# Designing a minibinder for a Chloroflexota nucleotidyltransferase domain

The binder covers an extended strand near the N-terminus of its target, a nucleotidyltransferase domain-containing protein from Chloroflexota, along with the start of the following helix and a nearby loop. In the starting design, a 94-residue minibinder, strands 1 and 4 flank the target strand and pair with its backbone. Every structure and binding outcome here is computed, and none has been measured.

Target sequence: MPSNTPKPSSHSVVIKSIDRARIEQAVEQYVARLRSEHPQIERVIWFGSWVNGLPSPGSDVDLCLIVSATDKPPRERVADFLPVGFPVGIDLFVYTREEFARLQEAHPGWHASIIAGREL

Starting binder: QEEFDFEEEEIPLDRAPETWEDLLDVLIRVMSEFGYYMPRDPDSVYVEEDDGLVTLAVIFRHRRTGRERTVWAEIDEDDFREPRLEDILPRLAQ

A model of the two together, with the target as the first chain:
Amino acid sequence: MPSNTPKPSSHSVVIKSIDRARIEQAVEQYVARLRSEHPQIERVIWFGSWVNGLPSPGSDVDLCLIVSATDKPPRERVADFLPVGFPVGIDLFVYTREEFARLQEAHPGWHASIIAGREL
Amino acid sequence: QEEFDFEEEEIPLDRAPETWEDLLDVLIRVMSEFGYYMPRDPDSVYVEEDDGLVTLAVIFRHRRTGRERTVWAEIDEDDFREPRLEDILPRLAQ
């Protein structure tokens, strides 16, 4: 039986870890569900640190959804797509095709970071 | 109990890590028991200091399967001494 009175340690390290294959599987399943529930989704781009290199501590999955149409302003779109039980944090960015095209002119660095990602 | 699929665990230490290299050695030792190693890639290492915590993030790779696992180690900044990360990052990449 392990002791219930461990010697207090003034020194410790907290270790977290995540298996990349588990992240990829979760993204795949989630995108498949999104497309089945939301036929207006035209493109899905997985970008950011999980795709293009080094995750920061606590890195979220970044997904860009390009839709044919939406009734909602940008700030209100994300809630319709959020997953249940995703293994890490997730950031969703939802644009219409026209908005995404304009993004290239308005915020070219941001647009470039998205298109460097992986089309799903 | 020695499966490394857990998301978070606190590892007690006999003494405080005094350098970034000390902290990295802890991560390498822990992960090696599960078959993981640290690739020679300077982009696989990141450090952050915030609100009294030091976080070191490293991408490890399994020797046999090639699976990647990102590992983050957090430690109280009060336990930490120099040198600064920029002094050791080239060594970590070698």
């Amino acid at each position: 039986m392990p002791s219930n009175t461990p010697k207090p340690s003034s020194h410790s390290v907290v270790i977290k870890s995540i298996d990349r294959a588990r992240i990829e599987q979760a993204v795949e399943q989630y995108v498949a569900r999104l497309r089945s529930e939301h036929p207006q989704i035209e493109r899905v781009i997985w970008f950011g640190s999980w795709v293009n290199g080094l995750p920061s501590p606590g890195s979220d999955v970044d997904l860009c959804l390009i839709v044919s149409a939406t009734d909602k302003p940008p700030r209100e779109r994300v809630a319709d797509f959020l997953p249940v039980g995703f293994p890490v944090g997730i950031d969703l960015f939802v644009y219409t095709r026209e908005e995404f095209a304009r993004l290239q002119e308005a915020h070219p660095g941001w647009h470039a970071s998205i298109i460097a990602g992986r089309e799903l | 109990q020695e499966e490394f699929d857990f998301e978070e665990e606190e590892i007690p230490l006999d003494r405080a890590p005094e350098t970034w290299e000390d902290l990295l050695d802890v991560l390498i030792r822990v992960m090696s028991e599960f078959g993981y190693y640290m690739p020679r890639d300077p982009d696989s290492v990141y450090v952050e200091e915030d609100d009294g915590l030091v976080t070191l993030a490293v991408i490890f790779r399994h020797r046999r399967t090639g699976r990647e696992r990102t590992v983050w180690a957090e430690i109280d900044e009060d336990d930490f001494r120099e040198p600064r990360l920029e002094d050791i990052l080239p060594r970590l990449a070698q």

Each round mutates the parent sequence, meaning the best design so far.

## Round 1

Q: What happens with E9I in binder strand 1 and R69Y in strand 4?

A: Predicted affinity falls, and the parent sequence stays. Binder E9 pairs with the backbone of target I15, while R69 hydrogen-bonds to target S17 and lies against S17, I18 and D19. The mutant cannot be placed reliably on the target, and neither mutation can be blamed separately.

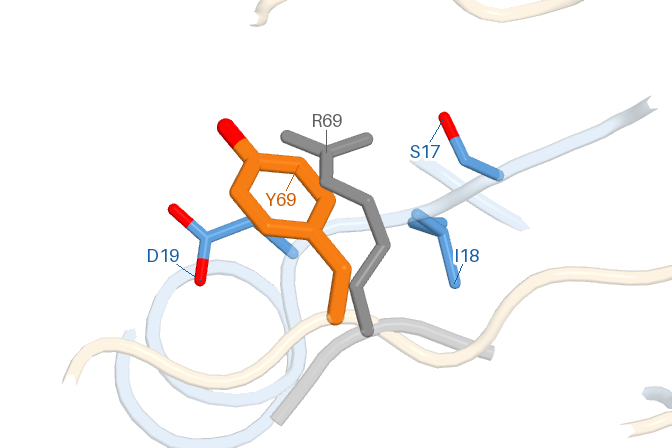
R69Y beside target S17, I18 and D19, with the old side chain gray, the new one orange and target residues blue. Dashes in these pictures mark polar contacts in a single prediction; a bond that most other predictions lack is treated as absent in the text.

## Round 2

Q: How does the binder fare with I11Y in strand 1 and E68M in strand 4?

A: The pair lowers predicted affinity and is dropped. In the parent, I11 pairs with target V13 and nestles against V13 and I15, and E68 bonds to the backbone of target R20. Tyrosine may be too bulky for that aliphatic patch, but with two mutations and no trustworthy model of the complex, this is tentative.

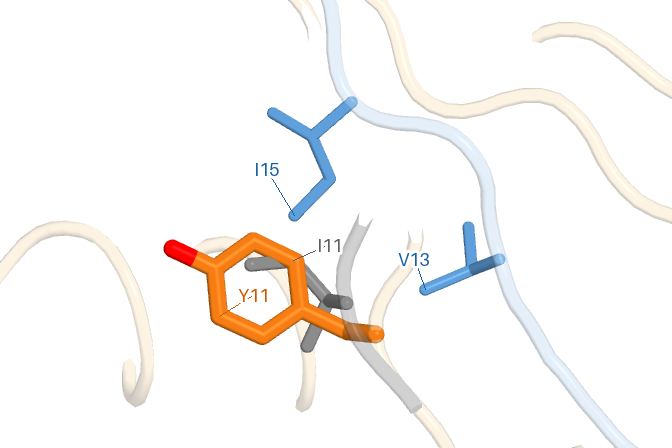
I11Y with target V13 and I15.

## Round 3

Q: What does E68A do on its own?

A: Predicted affinity holds about level, so the parent is unchanged. Alanine keeps the backbone hydrogen bond to target R20 and touches that residue, while binder T70 gains a hydrogen bond to it. The glutamate side chain appears dispensable here.

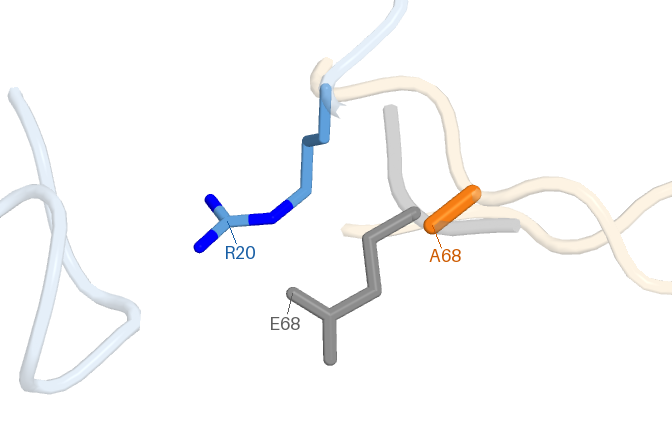
E68A next to target R20.

## Round 4

Q: What follows from I11L, which exchanges isoleucine for its isomer?

A: Predicted affinity falls, and isoleucine stays. The modelled binding arrangement becomes uncertain, so leucine's contacts with target V13 and I15 are unknown. Since size and hydrophobicity hardly change, shape is the likely cause: isoleucine branches at its beta carbon, which suits a strand, whereas leucine branches farther out.

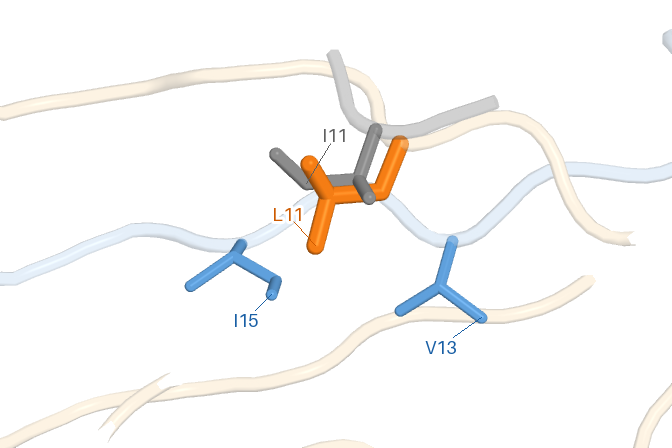
I11L with target V13 and I15.

## Round 5

Q: How does E68W, a large aromatic substitution in strand 4, compare with the parent?

A: There is little change in predicted affinity, and it is not adopted. Tryptophan preserves the backbone bond and rests against target R20. Elsewhere, binder F4 reaches target P87, and binder F6 reaches target I18 and P57. Added contacts evidently need not bring a net gain.

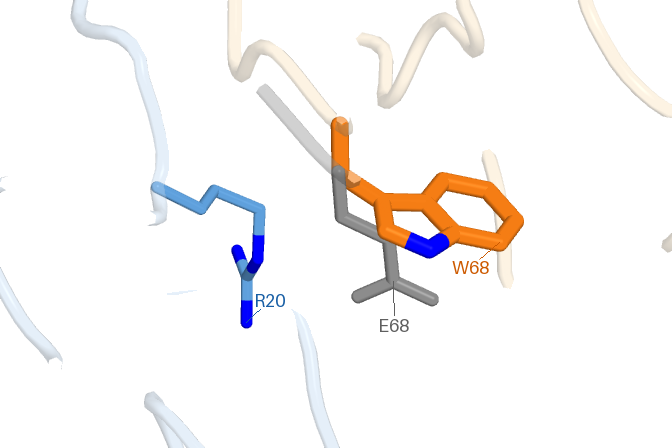
E68W next to target R20.

## Round 6

Q: What is the effect of F6L, in the loop before binder strand 1?

A: Predicted affinity stays about the same, and the parent stands. Like phenylalanine, leucine hydrogen-bonds through its backbone to target S17, and it also meets target I15. The aromatic ring does not seem essential.

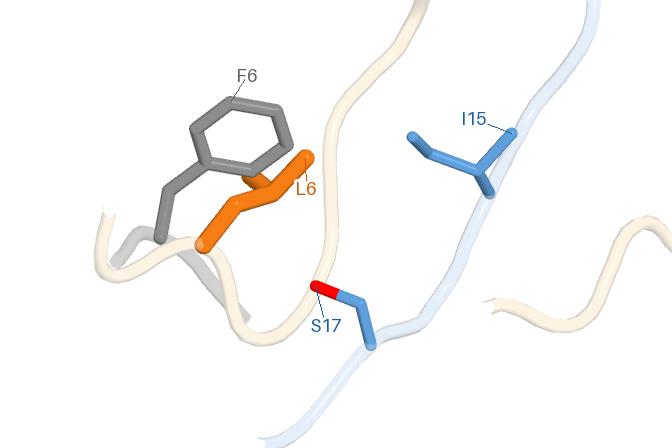
F6L near target I15 and S17.

## Round 7

Q: What comes of combining E9M in strand 1 with L27F in helix 1?

A: The combination leaves predicted affinity much as it was and is not kept. Binder position 9 still pairs with the backbone of target I15, and position 27 still leans on that residue. Both contacts survive the new side chains, which fits the flat result.

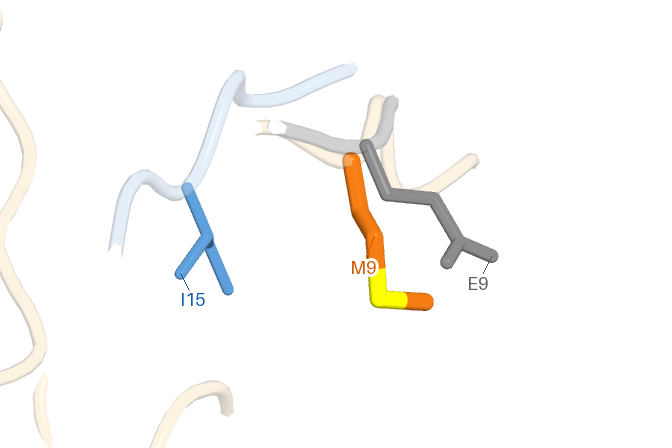
E9M beside target I15.

## Round 8

Q: How do E7D in strand 1 and T70F in strand 4 affect the design?

A: Predicted affinity rises sharply, and this becomes the parent sequence. Binder D7 retains its backbone pairing with target S17 and adds a salt bridge to target R22. Where T70 offers only a backbone bond to target I18, F70 also fits its ring against target I18, R20, W50 and P55. Binder E68 gains a salt bridge to R20 as well.

That largely nonpolar patch plausibly suits an aromatic ring, although this round alone cannot divide the credit.

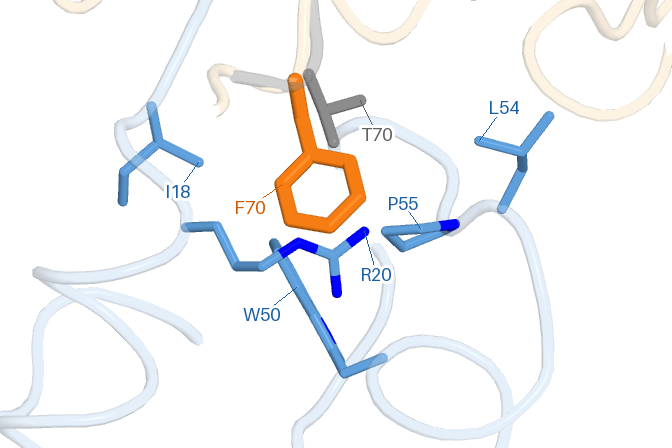
T70F among target I18, R20, W50, L54 and P55.

## Round 9

Q: What happens when F70T restores threonine while D7 remains?

A: Predicted affinity falls steeply, so F70 is retained. The backbone bond to target I18 persists, but the ring's packing is gone. Binder I59 also loses target L54, and E68 loses its packing and salt bridge with target R20, while T55 picks up target P57. This reversal isolates F70 and points to it as the main source of the previous gain.

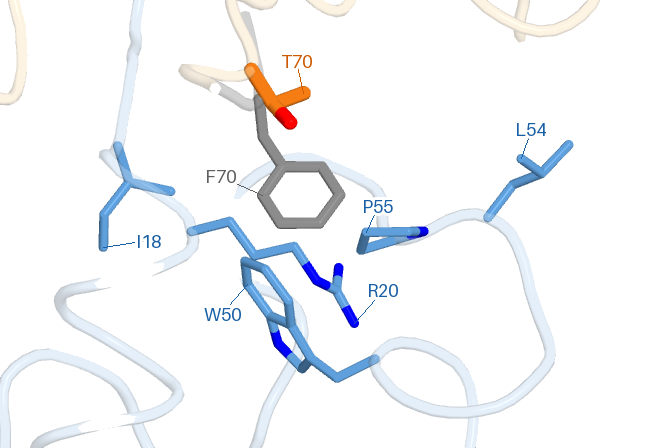
F70T among target I18, R20, W50, L54 and P55.

## Round 10

Q: What results from the loop mutation F6A together with R69H in strand 4?

A: A fall in predicted affinity leaves the parent in place. Alanine keeps the backbone bond to target S17 but no longer reaches target I15. Histidine still touches target I18 and D19, but lacks arginine's hydrogen bond to S17 and the salt bridge it makes to D19 in this parent. Binder T55 gains contact with target P57. Either mutation, or both, could be responsible.

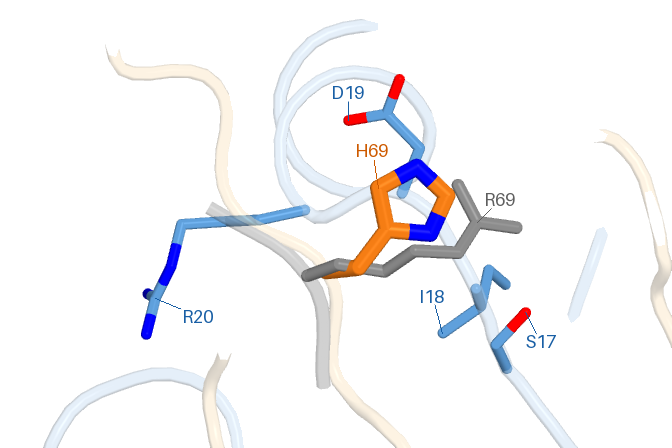
R69H with target S17, I18, D19 and R20.

## Round 11

Q: How does the design respond to D14E in a loop and W72A in strand 4?

A: Predicted affinity falls, and both are discarded. Binder position 14 only grazes the target with either side chain. W72, however, spreads across target K16, S17, I18, P55, S56 and P57 and hydrogen-bonds to the P55 backbone. Alanine retains just the backbone pairing with K16 and contact with P57. Losing the broad indole ring is the likelier cause, though it is not tested alone.

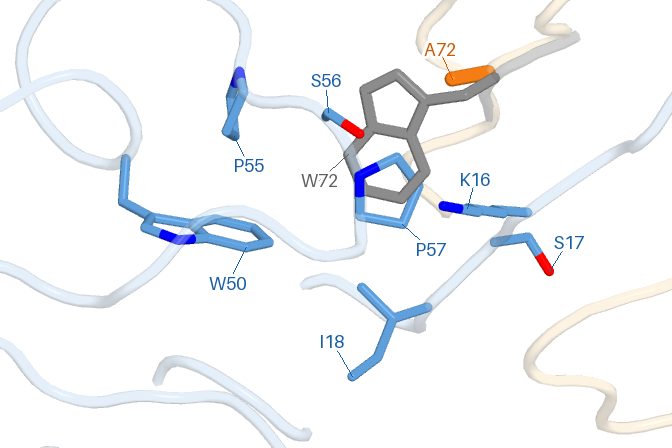
W72A with target K16, S17, I18, W50, P55, S56 and P57.

## Round 12

Q: What does R69I do as a single mutation?

A: It lowers predicted affinity, so arginine remains. Isoleucine lies against target S17 and D19 but cannot supply arginine's hydrogen bond or salt bridge. It also loses target I18, and binder V71 slips away from S17. Any of these losses may contribute.

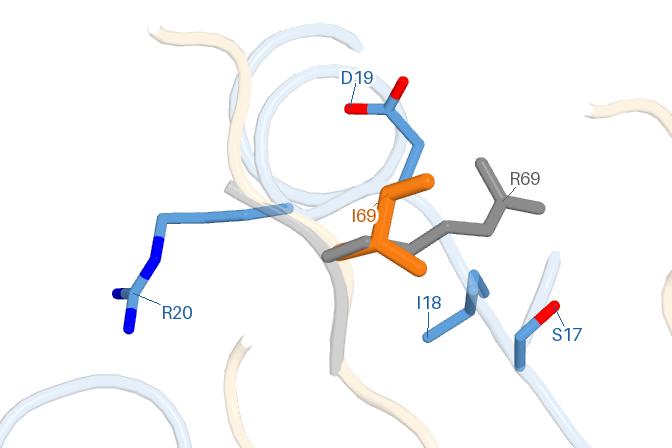
R69I with target S17, I18, D19 and R20.

## Round 13

Q: What about I11V together with R69L?

A: Predicted affinity is roughly unchanged, and the parent carries on. Valine reproduces isoleucine's pairing with target V13 and contact with target I15, consistent with a preference for beta branching. L69 touches only target D19, which binder R67 now lies against too.

Leucine gives up the same polar bonds as isoleucine does in round 12, so their loss alone is an insufficient explanation for that fall. The contacts do not settle why the two rounds differ.

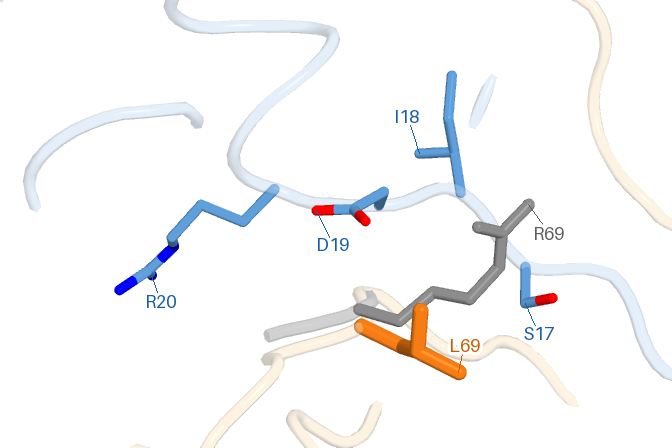
R69L with target S17, I18, D19 and R20.

## Round 14

Q: How does the loop mutation F6I fare?

A: Predicted affinity barely moves, and F6 stays. Isoleucine gives up contact with target I15 and the backbone bond to S17, settling against target I18 instead. This binder loop seems able to rest a hydrophobic side chain in more than one place.

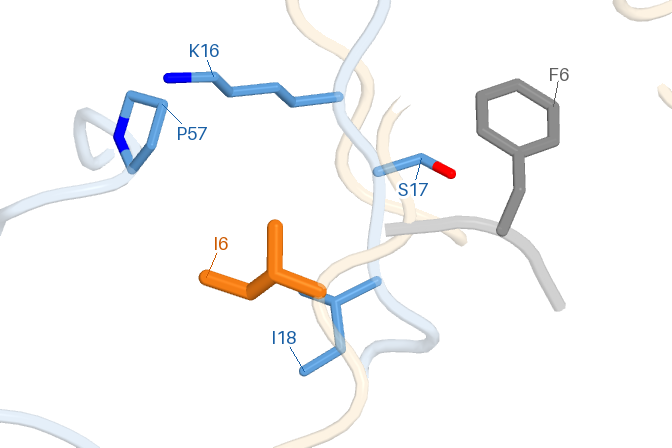
F6I near target K16, S17, I18 and P57, with the old binder laid onto the new pose.

## Round 15

Q: What is the effect of Y46D in binder strand 2?

A: Predicted affinity rises, and the mutant becomes the parent sequence. Both tyrosine and aspartate touch target L54, and binder I75 gains contact with target V13. Aspartate is no obvious partner for leucine, so the local contacts do not explain the gain. A small shift in how the binder sits is one possibility.

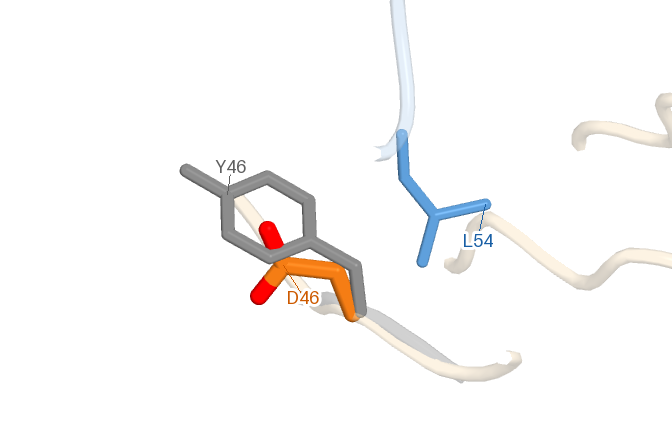
Y46D beside target L54.

## Round 16

Q: What happens with D7Y and I11V, both in strand 1?

A: Predicted affinity remains about level, and neither is carried forward. Binder position 7 pairs with the backbone of target S17 either way, and the earlier salt bridge to target R22 is already absent in this parent. V11 again preserves the contacts with target V13 and I15. Position 7 appears to act mainly through its backbone.

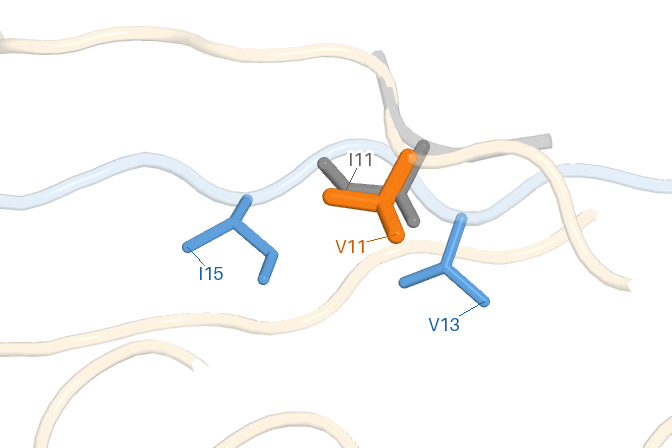
I11V with target V13 and I15.

## The best design

The overall best comes from round 15. It carries E7D, Y46D and T70F, its predicted affinity is far above that of the start, and its interface is modelled with confidence.

Final binder: QEEFDFDEEEIPLDRAPETWEDLLDVLIRVMSEFGYYMPRDPDSVDVEEDDGLVTLAVIFRHRRTGRERFVWAEIDEDDFREPRLEDILPRLAQ

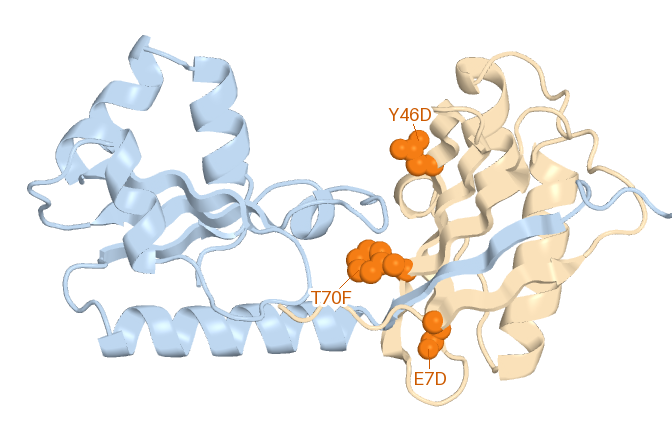
The final complex, with the target pale blue, the binder pale orange and side chains that differ from the start as orange spheres.

## What this target wants from a binder

The predictions favor backbone pairing along both edges of the target segment from H11 to R20, through binder positions 7, 9, 11 and 13 on one side and 68, 70, 72 and 74 on the other. Positions 7 and 68 accept quite different side chains, and loop position 6 accepts several sizeable hydrophobic ones.

The clearest side-chain preference is phenylalanine at binder position 70, against target I18, R20, W50 and P55. Tryptophan at 72 probably complements it by covering the target loop from P55 to P57. Position 11 favors beta-branched isoleucine or valine near target I15, and position 46 favors aspartate over tyrosine for unclear reasons. Arginine is a sound choice at 69, beside target S17 and D19, although leucine is tolerated alongside V11.

The predictions argue against threonine at 70, leucine at 11 and isoleucine at 69. Alanine at 72, tyrosine at 11, and histidine or tyrosine at 69 also warrant caution, though each is seen only with a second mutation.